Fitting a helical minibinder to SsgA

The binding site on SsgA, a sporulation protein from Actinomycetota, posed a mixed chemical problem. Greasy side chains lay close to clusters of carboxylates, so a binder had to cover hydrophobic surface while accommodating negative charge. All structures here were computed, and each outcome reflects a predicted interface rather than a measured affinity.

Target sequence: MSVIDDVDLRLVVPGDEGVQLTATLRFEASDPFAVEATFRAGAESISWVLGRDLLADGLHGDCGEGDVRVWPTVDRGRHVVMLQLSSPDGSALLAADATGLDAFLRRTYEAVPLGFEGDHLDLDSVVAKLLT

Starting binder: MRTRYEELAEEYYREMREEGVPEEYADLMAYITLQVGRKAEERGIEFSEEIEERIKQYYDAFMARIRRVQQ

This is the structural model for those sequences.
Amino acid sequence: MSVIDDVDLRLVVPGDEGVQLTATLRFEASDPFAVEATFRAGAESISWVLGRDLLADGLHGDCGEGDVRVWPTVDRGRHVVMLQLSSPDGSALLAADATGLDAFLRRTYEAVPLGFEGDHLDLDSVVAKLLT
Amino acid sequence: MRTRYEELAEEYYREMREEGVPEEYADLMAYITLQVGRKAEERGIEFSEEIEERIKQYYDAFMARIRRVQQ
């Protein structure tokens, strides 16, 4: 069981309009803790594994775990969720459409409700995904 | 000789237990990390920074879930 959707975002660039991007968000019931976000920029794409619950918490307040911080705000008159993603190569700040992200997450919780992750978890599927 | 996967599994297990995470969840994360290593070896896939980053991102996702419901 998969939930897949595109969410519009803006890569925030200080002193600039930024860059409009689309992320493909993928949730598999067999891996119920994670959302794979694929960010596309021209011919390149970058994937991140993001916590489902961390994203959901970020709709309502400032939160973070590891290299990811998430918080809601208003950007250019729109409700957004900020994603700050850090890696050894640097960090990126993204403003994601809050309505789209919320709709995606609601679908994931309809597929695998909070507290029922153990009933759906397939460890072989998780391991296989981490190697791709 | 220790593989990088074995080092990561031990590190995540220790960090989780230091944070008060129940043993079964710390064991599960360690198991996932070690199984990635075993599957990679079966397929002849070399350890890489990309694989390490994906495992770390998954660890962080897993921890976010545990913190939410295990307070």

The 71-residue binder met the target through its second and third helices, and served as the first running best.

1. The first mutant had leucine in place of Tyr58 and asparagine in place of Asp60, both on the third helix. Tyr58 had hydrogen-bonded to target Asp31 and lain against Ala34, Val49, Val126 and Leu130, while Asp60 sat near target Glu65 and Asp67. Note on this pair: predicted binding fell sharply. No reliable bound arrangement emerged. Losing the tyrosine's ring and hydroxyl was a plausible cause, though neither edit was tested alone.

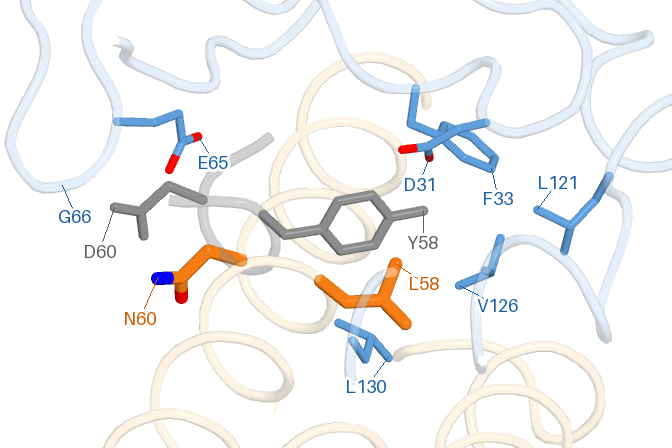
Leucine in place of Tyr58 and asparagine in place of Asp60, near target Asp31, Glu65 and Val126, with old side chains gray, new ones orange and target residues blue. In every panel, a dashed line is a polar contact in that particular model; the text goes by what most predictions agree on, which may be fewer bonds.

2. Next came alanine in place of Val36, a second-helix residue that had rested on target Val127, Leu130 and Leu131. The takeaway: modelled binding improved, and this mutant became the running best. Alanine only grazed Val127 and Leu131, but binder Ile51 now reached Leu131 and Ile55 reached Leu130. The smaller side chain probably let the third helix settle against these leucines.

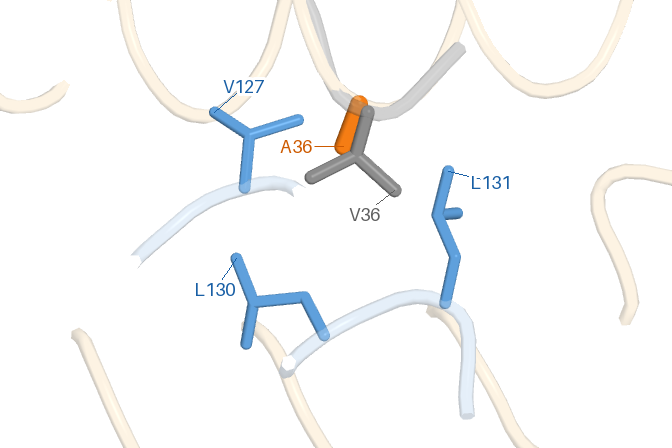
Alanine in place of Val36, with target Val127, Leu130 and Leu131.

3. This mutant carried glycine in place of Ala61, on the third helix, where the methyl group had brushed target Phe33, Leu50 and Gly51. The edit yielded a binder predicted to grip far less firmly than the running best, with no dependable docking. Glycine may have left a cavity, and its flexibility may have loosened the helix.

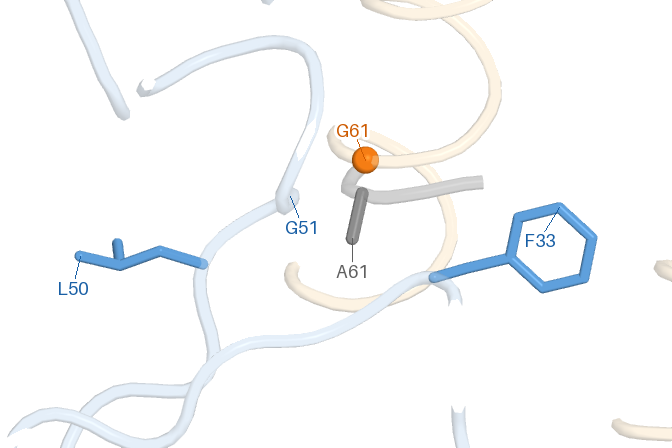
Glycine in place of Ala61, with target Phe33, Leu50 and Gly51.

4. Asparagine in place of Tyr58 was paired with lysine in place of Arg68. The tyrosine had linked target Asp31 to the hydrophobic surface, and the arginine had formed salt bridges with target Asp53 and Asp57. Note on these edits: computed binding dropped steeply. The binder could not be placed with confidence. Lysine kept the charge, whereas asparagine, like leucine earlier, lacked the ring and reach of tyrosine. That suggested position 58 mattered, without clearing the lysine.

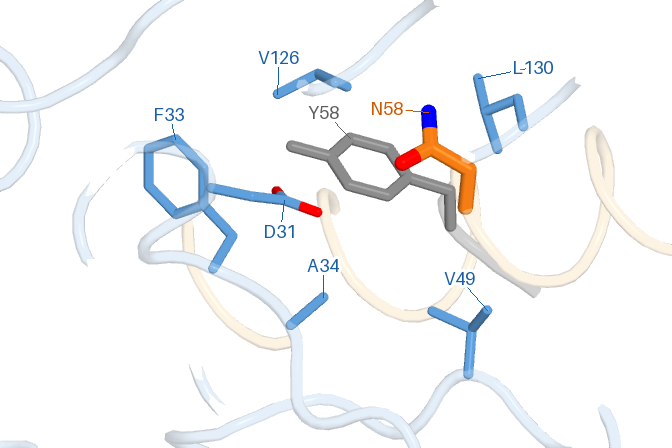
Asparagine in place of Tyr58, laid onto the earlier design's pose, with target Asp31, Val49, Val126 and Leu130.

5. Arginine in place of Glu41 reversed a charge on the second helix, at a position with no lasting hold on the target. Here the takeaway was that predicted binding held steady, and the running best stayed. Arginine found no partner either, which likely explained the indifference, although binder Ala40 and Ile45 now met target Leu131.

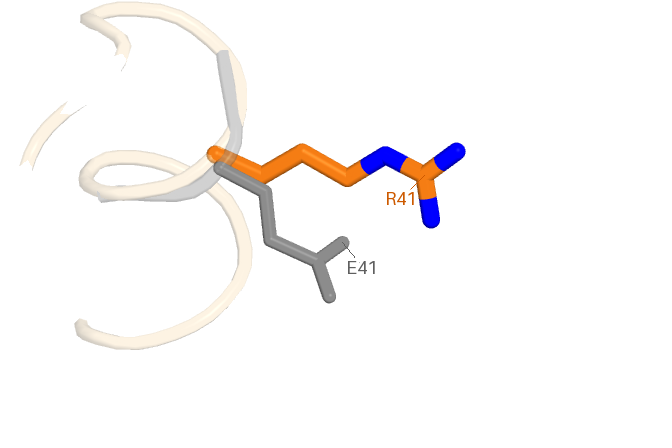
Arginine in place of Glu41, with no target residue near enough to draw.

6. The next edit was aspartate in place of Arg65, on the third helix. The arginine had lain against target Phe33 and Leu114 and formed salt bridges with Asp53 and Glu117. This gave a binder expected to grip less firmly than the running best. Aspartate still touched Phe33 but brought negative charge beside those carboxylates, so repulsion was the likely cost. Binder Tyr58 also lost target Leu130, and binder Ala64 lost Leu54.

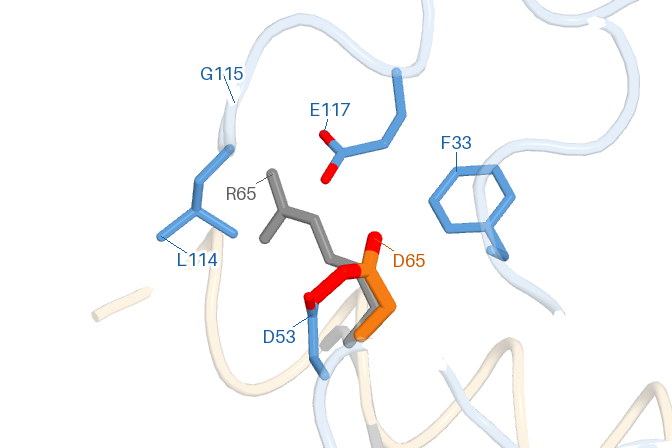
Aspartate in place of Arg65, with target Phe33, Asp53, Leu114 and Glu117.

7. This mutant had glutamate in place of both Asp60, which faced target Glu65 and Asp67, and Arg65, which bridged target Asp53 and Glu117. Note on the double edit: modelled binding went down. Glu60 hydrogen-bonded to the backbone of target Asp67 but remained near its charge. The glutamate at binder position 65 touched Phe33 and confronted Asp53 and Glu117. Repulsion again seemed likely, though its share at each position was unresolved.

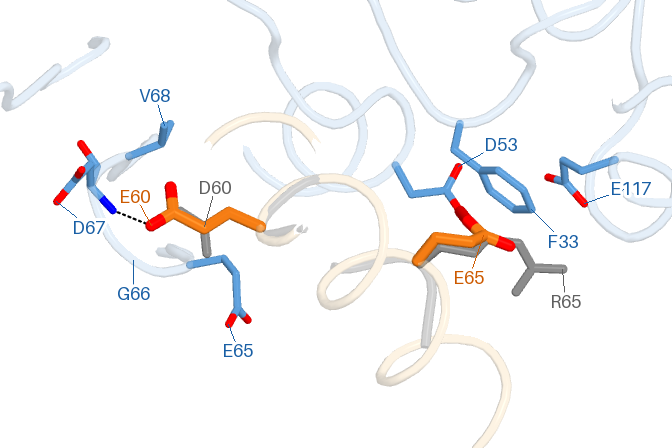
Glutamate in place of Asp60 and Arg65, with target Phe33, Asp53, Glu65, Asp67 and Glu117.

8. Methionine was tried in place of Ile32, a second-helix residue nestled against target Leu123 and Val126. The takeaway for methionine: predicted binding deteriorated. It touched the same residues, so the contacts did not explain the loss. Perhaps the flexible chain fitted less snugly than branched isoleucine.

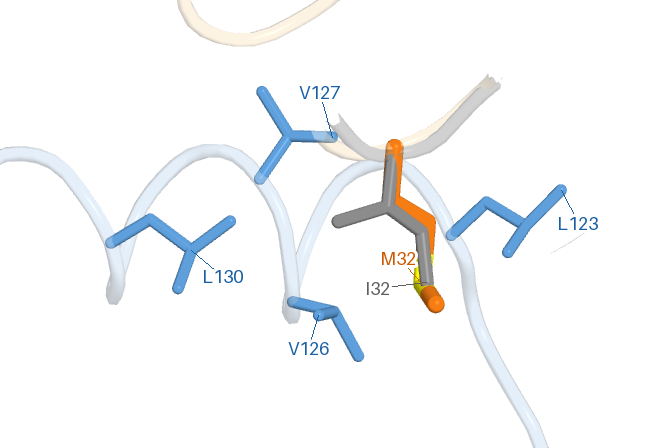
Methionine in place of Ile32, with target Leu123 and Val126.

9. Phenylalanine in place of Leu28 came with leucine in place of Gln57. Leu28, on the second helix, had touched target Leu123. Gln57, on the third, had lain along Trp48 and Val49 of a target strand and hydrogen-bonded to the Val49 backbone. The pair yielded a far weaker predicted grip than the running best. Phe28 added target Leu121, but Leu57 only skimmed Val49, and binder Ile32 lost Leu123 and Val126. Leucine's inability to make the hydrogen bond, or displacement by the larger ring, could have been responsible.

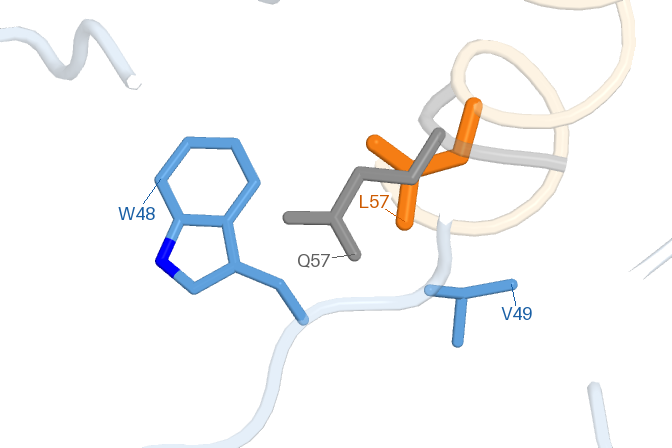
Leucine in place of Gln57, with target Trp48 and Val49.

10. Valine went in place of Arg43, a second-helix residue in glancing contact with target Leu131. Note on valine: computed binding stayed put, as did the running best. Valine did not engage the target. Binder Lys39 and Ala40 picked up Leu131 and Arg54 paired with target Glu36, while Gln35 left Val127 and Arg54 lost hydrogen bonds to the target's backbone. These shifts apparently balanced out.

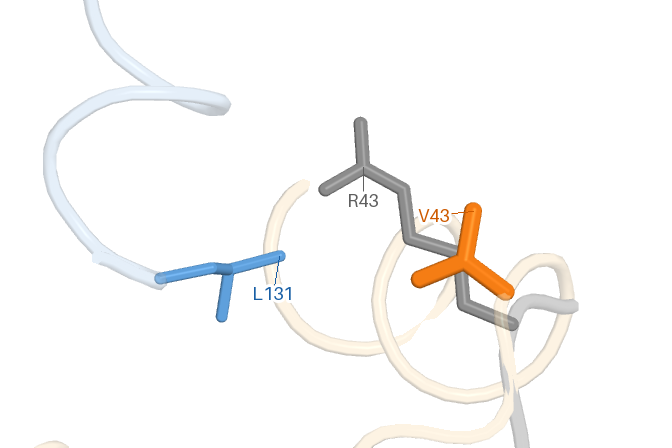
Valine in place of Arg43, with target Leu131.

11. Tyrosine in place of Phe62 added a hydroxyl to a third-helix ring that leaned on target Phe33. The takeaway was little change in predicted binding, and the edit was not kept. Tyrosine preserved the aromatic contact, and its hydroxyl gained no evident partner, so either ring seemed adequate.

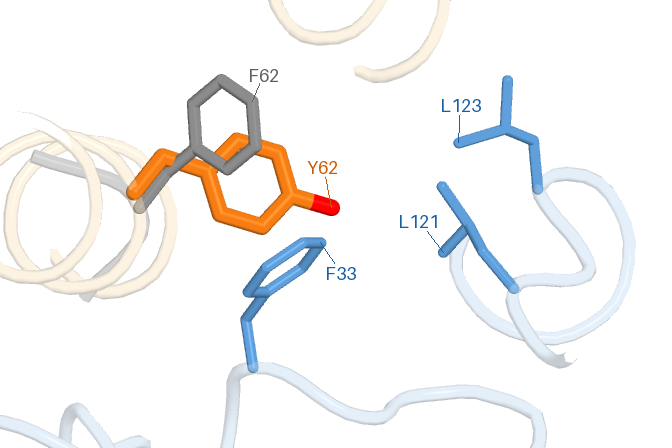
Tyrosine in place of Phe62, with target Phe33, Leu121 and Leu123.

12. This mutant combined phenylalanine in place of Tyr25 with glutamine in place of Asp60. Tyr25, on the second helix, had no persistent target partner, and Asp60 faced target Glu65 and Asp67. The result was a binder predicted to grip more firmly, and it became the running best with both edits. Phe25 stayed clear of the target, while Gln60 lay along Glu65, Gly66 and Asp67 and hydrogen-bonded to both the backbone and side chain of Asp67. Glutamine offered glutamate's reach without its charge, making it the likelier contributor, though it was never tested alone.

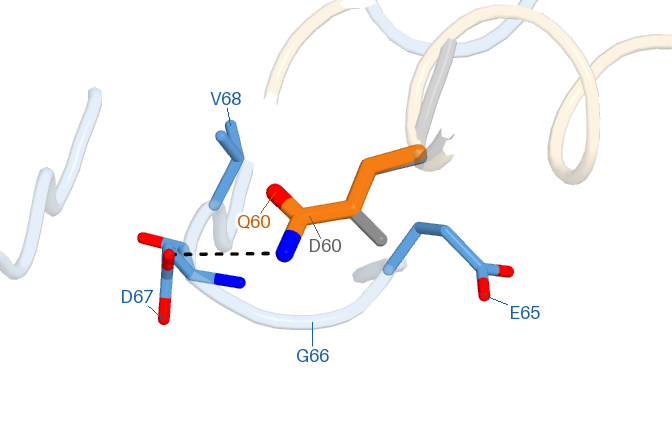
Glutamine in place of Asp60, with target Glu65, Gly66 and Asp67.

13. Valine in place of Ile32 was joined by alanine in place of Arg43. The isoleucine had covered target Leu123 and Val126, and the arginine had grazed Leu131. Note on these edits: expected binding declined. Val32 kept Val126 but lost Leu123, Ala43 was out of contact, and several third-helix contacts slipped. Since removing Arg43 had been tolerated before, the shortened side chain at 32 was the stronger suspect.

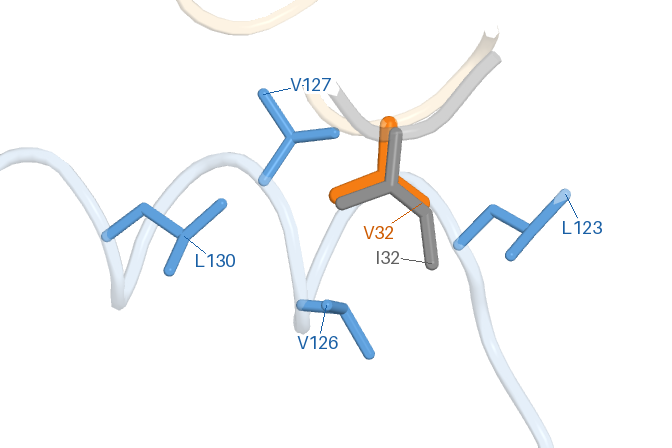
Valine in place of Ile32, with target Leu123 and Val126.

14. Aspartate in place of Glu53 shortened a third-helix acid that had sat near target Asp67. The takeaway: modelled binding held level, leaving the running best unchanged. The shorter side chain withdrew from Asp67 and made no new contact, suggesting that this repulsion had cost little.

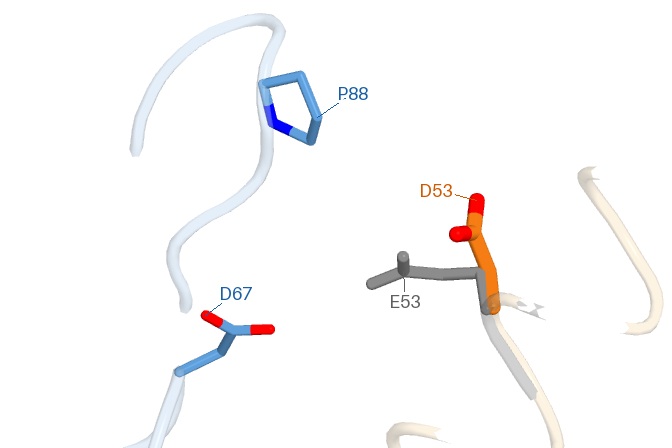
Aspartate in place of Glu53, with target Asp67 and Pro88.

15. Tyrosine was tried in place of Arg65, which had touched target Phe33 and Leu114 and formed salt bridges with Asp53 and Glu117. This yielded a firmer predicted grip and a new running best. Tyrosine gave up the salt bridges but lay against Phe33, Asp53 and Glu117. Read alongside the acidic variants, this suggested that the position needed no positive charge. A broad, neutral ring could apparently cover the surface without repelling the carboxylates.

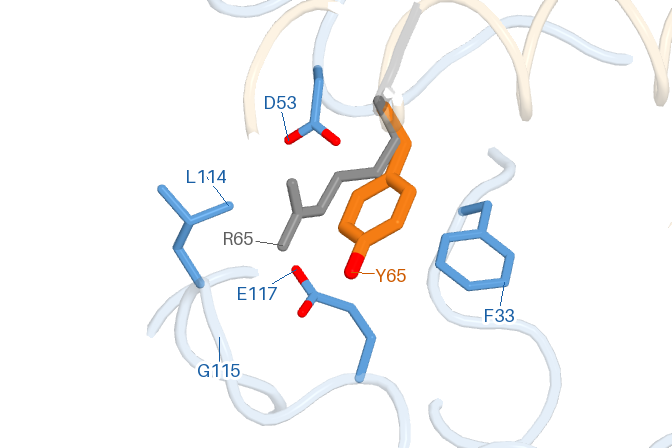
Tyrosine in place of Arg65, with target Phe33, Asp53 and Glu117.

16. Lysine went in place of Arg2, in a loop at the binder's amino terminus that did not engage the target. Note on lysine: predicted binding was about the same, and the edit was dropped. It kept the charge and likewise stayed off the interface, so little change was unsurprising.

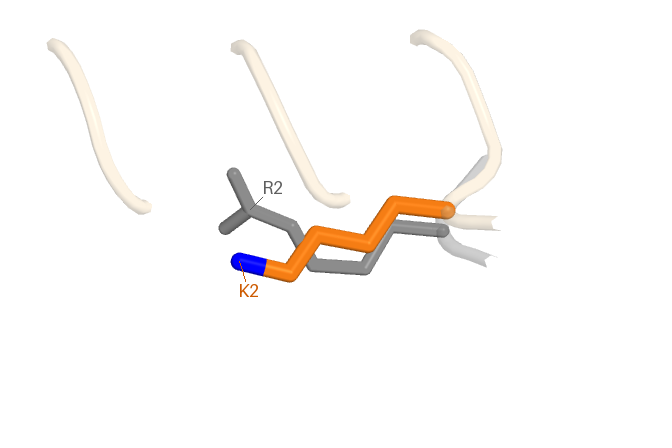
Lysine in place of Arg2, with no target residue close enough to show.

The best design overall was mutant 15, with phenylalanine in place of Tyr25, alanine in place of Val36, glutamine in place of Asp60 and tyrosine in place of Arg65. Its interface was confidently modelled, and its predicted binding was far better than that of the start.

Final binder: MRTRYEELAEEYYREMREEGVPEEFADLMAYITLQAGRKAEERGIEFSEEIEERIKQYYQAFMAYIRRVQQ

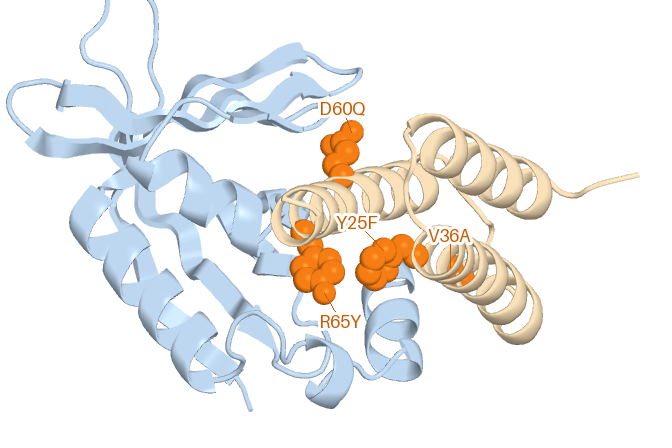
The final complex, with the target pale blue, the binder pale orange and side chains that differ from the start as orange spheres.

Against the target's hydrophobic helix, the predictions favored isoleucine at binder position 32 and a small residue at 36, with Ile51 and Ile55 covering target Leu131 and Leu130. On the third helix they favored alanine over glycine at 61 and accepted either phenylalanine or tyrosine at 62. Paired edits suggested keeping Tyr58, which joined hydrophobic contact to a hydrogen bond with target Asp31, and Gln57, which bonded to the target's strand backbone.

Near the target's acids, the predictions favored tyrosine at 65 and, less certainly, glutamine at 60, while binder Arg54, Lys56, Arg67 and Arg68 supplied salt bridges. They argued against negative charge at 65, glycine at 61, methionine or probably valine at 32, and probably smaller side chains at 58.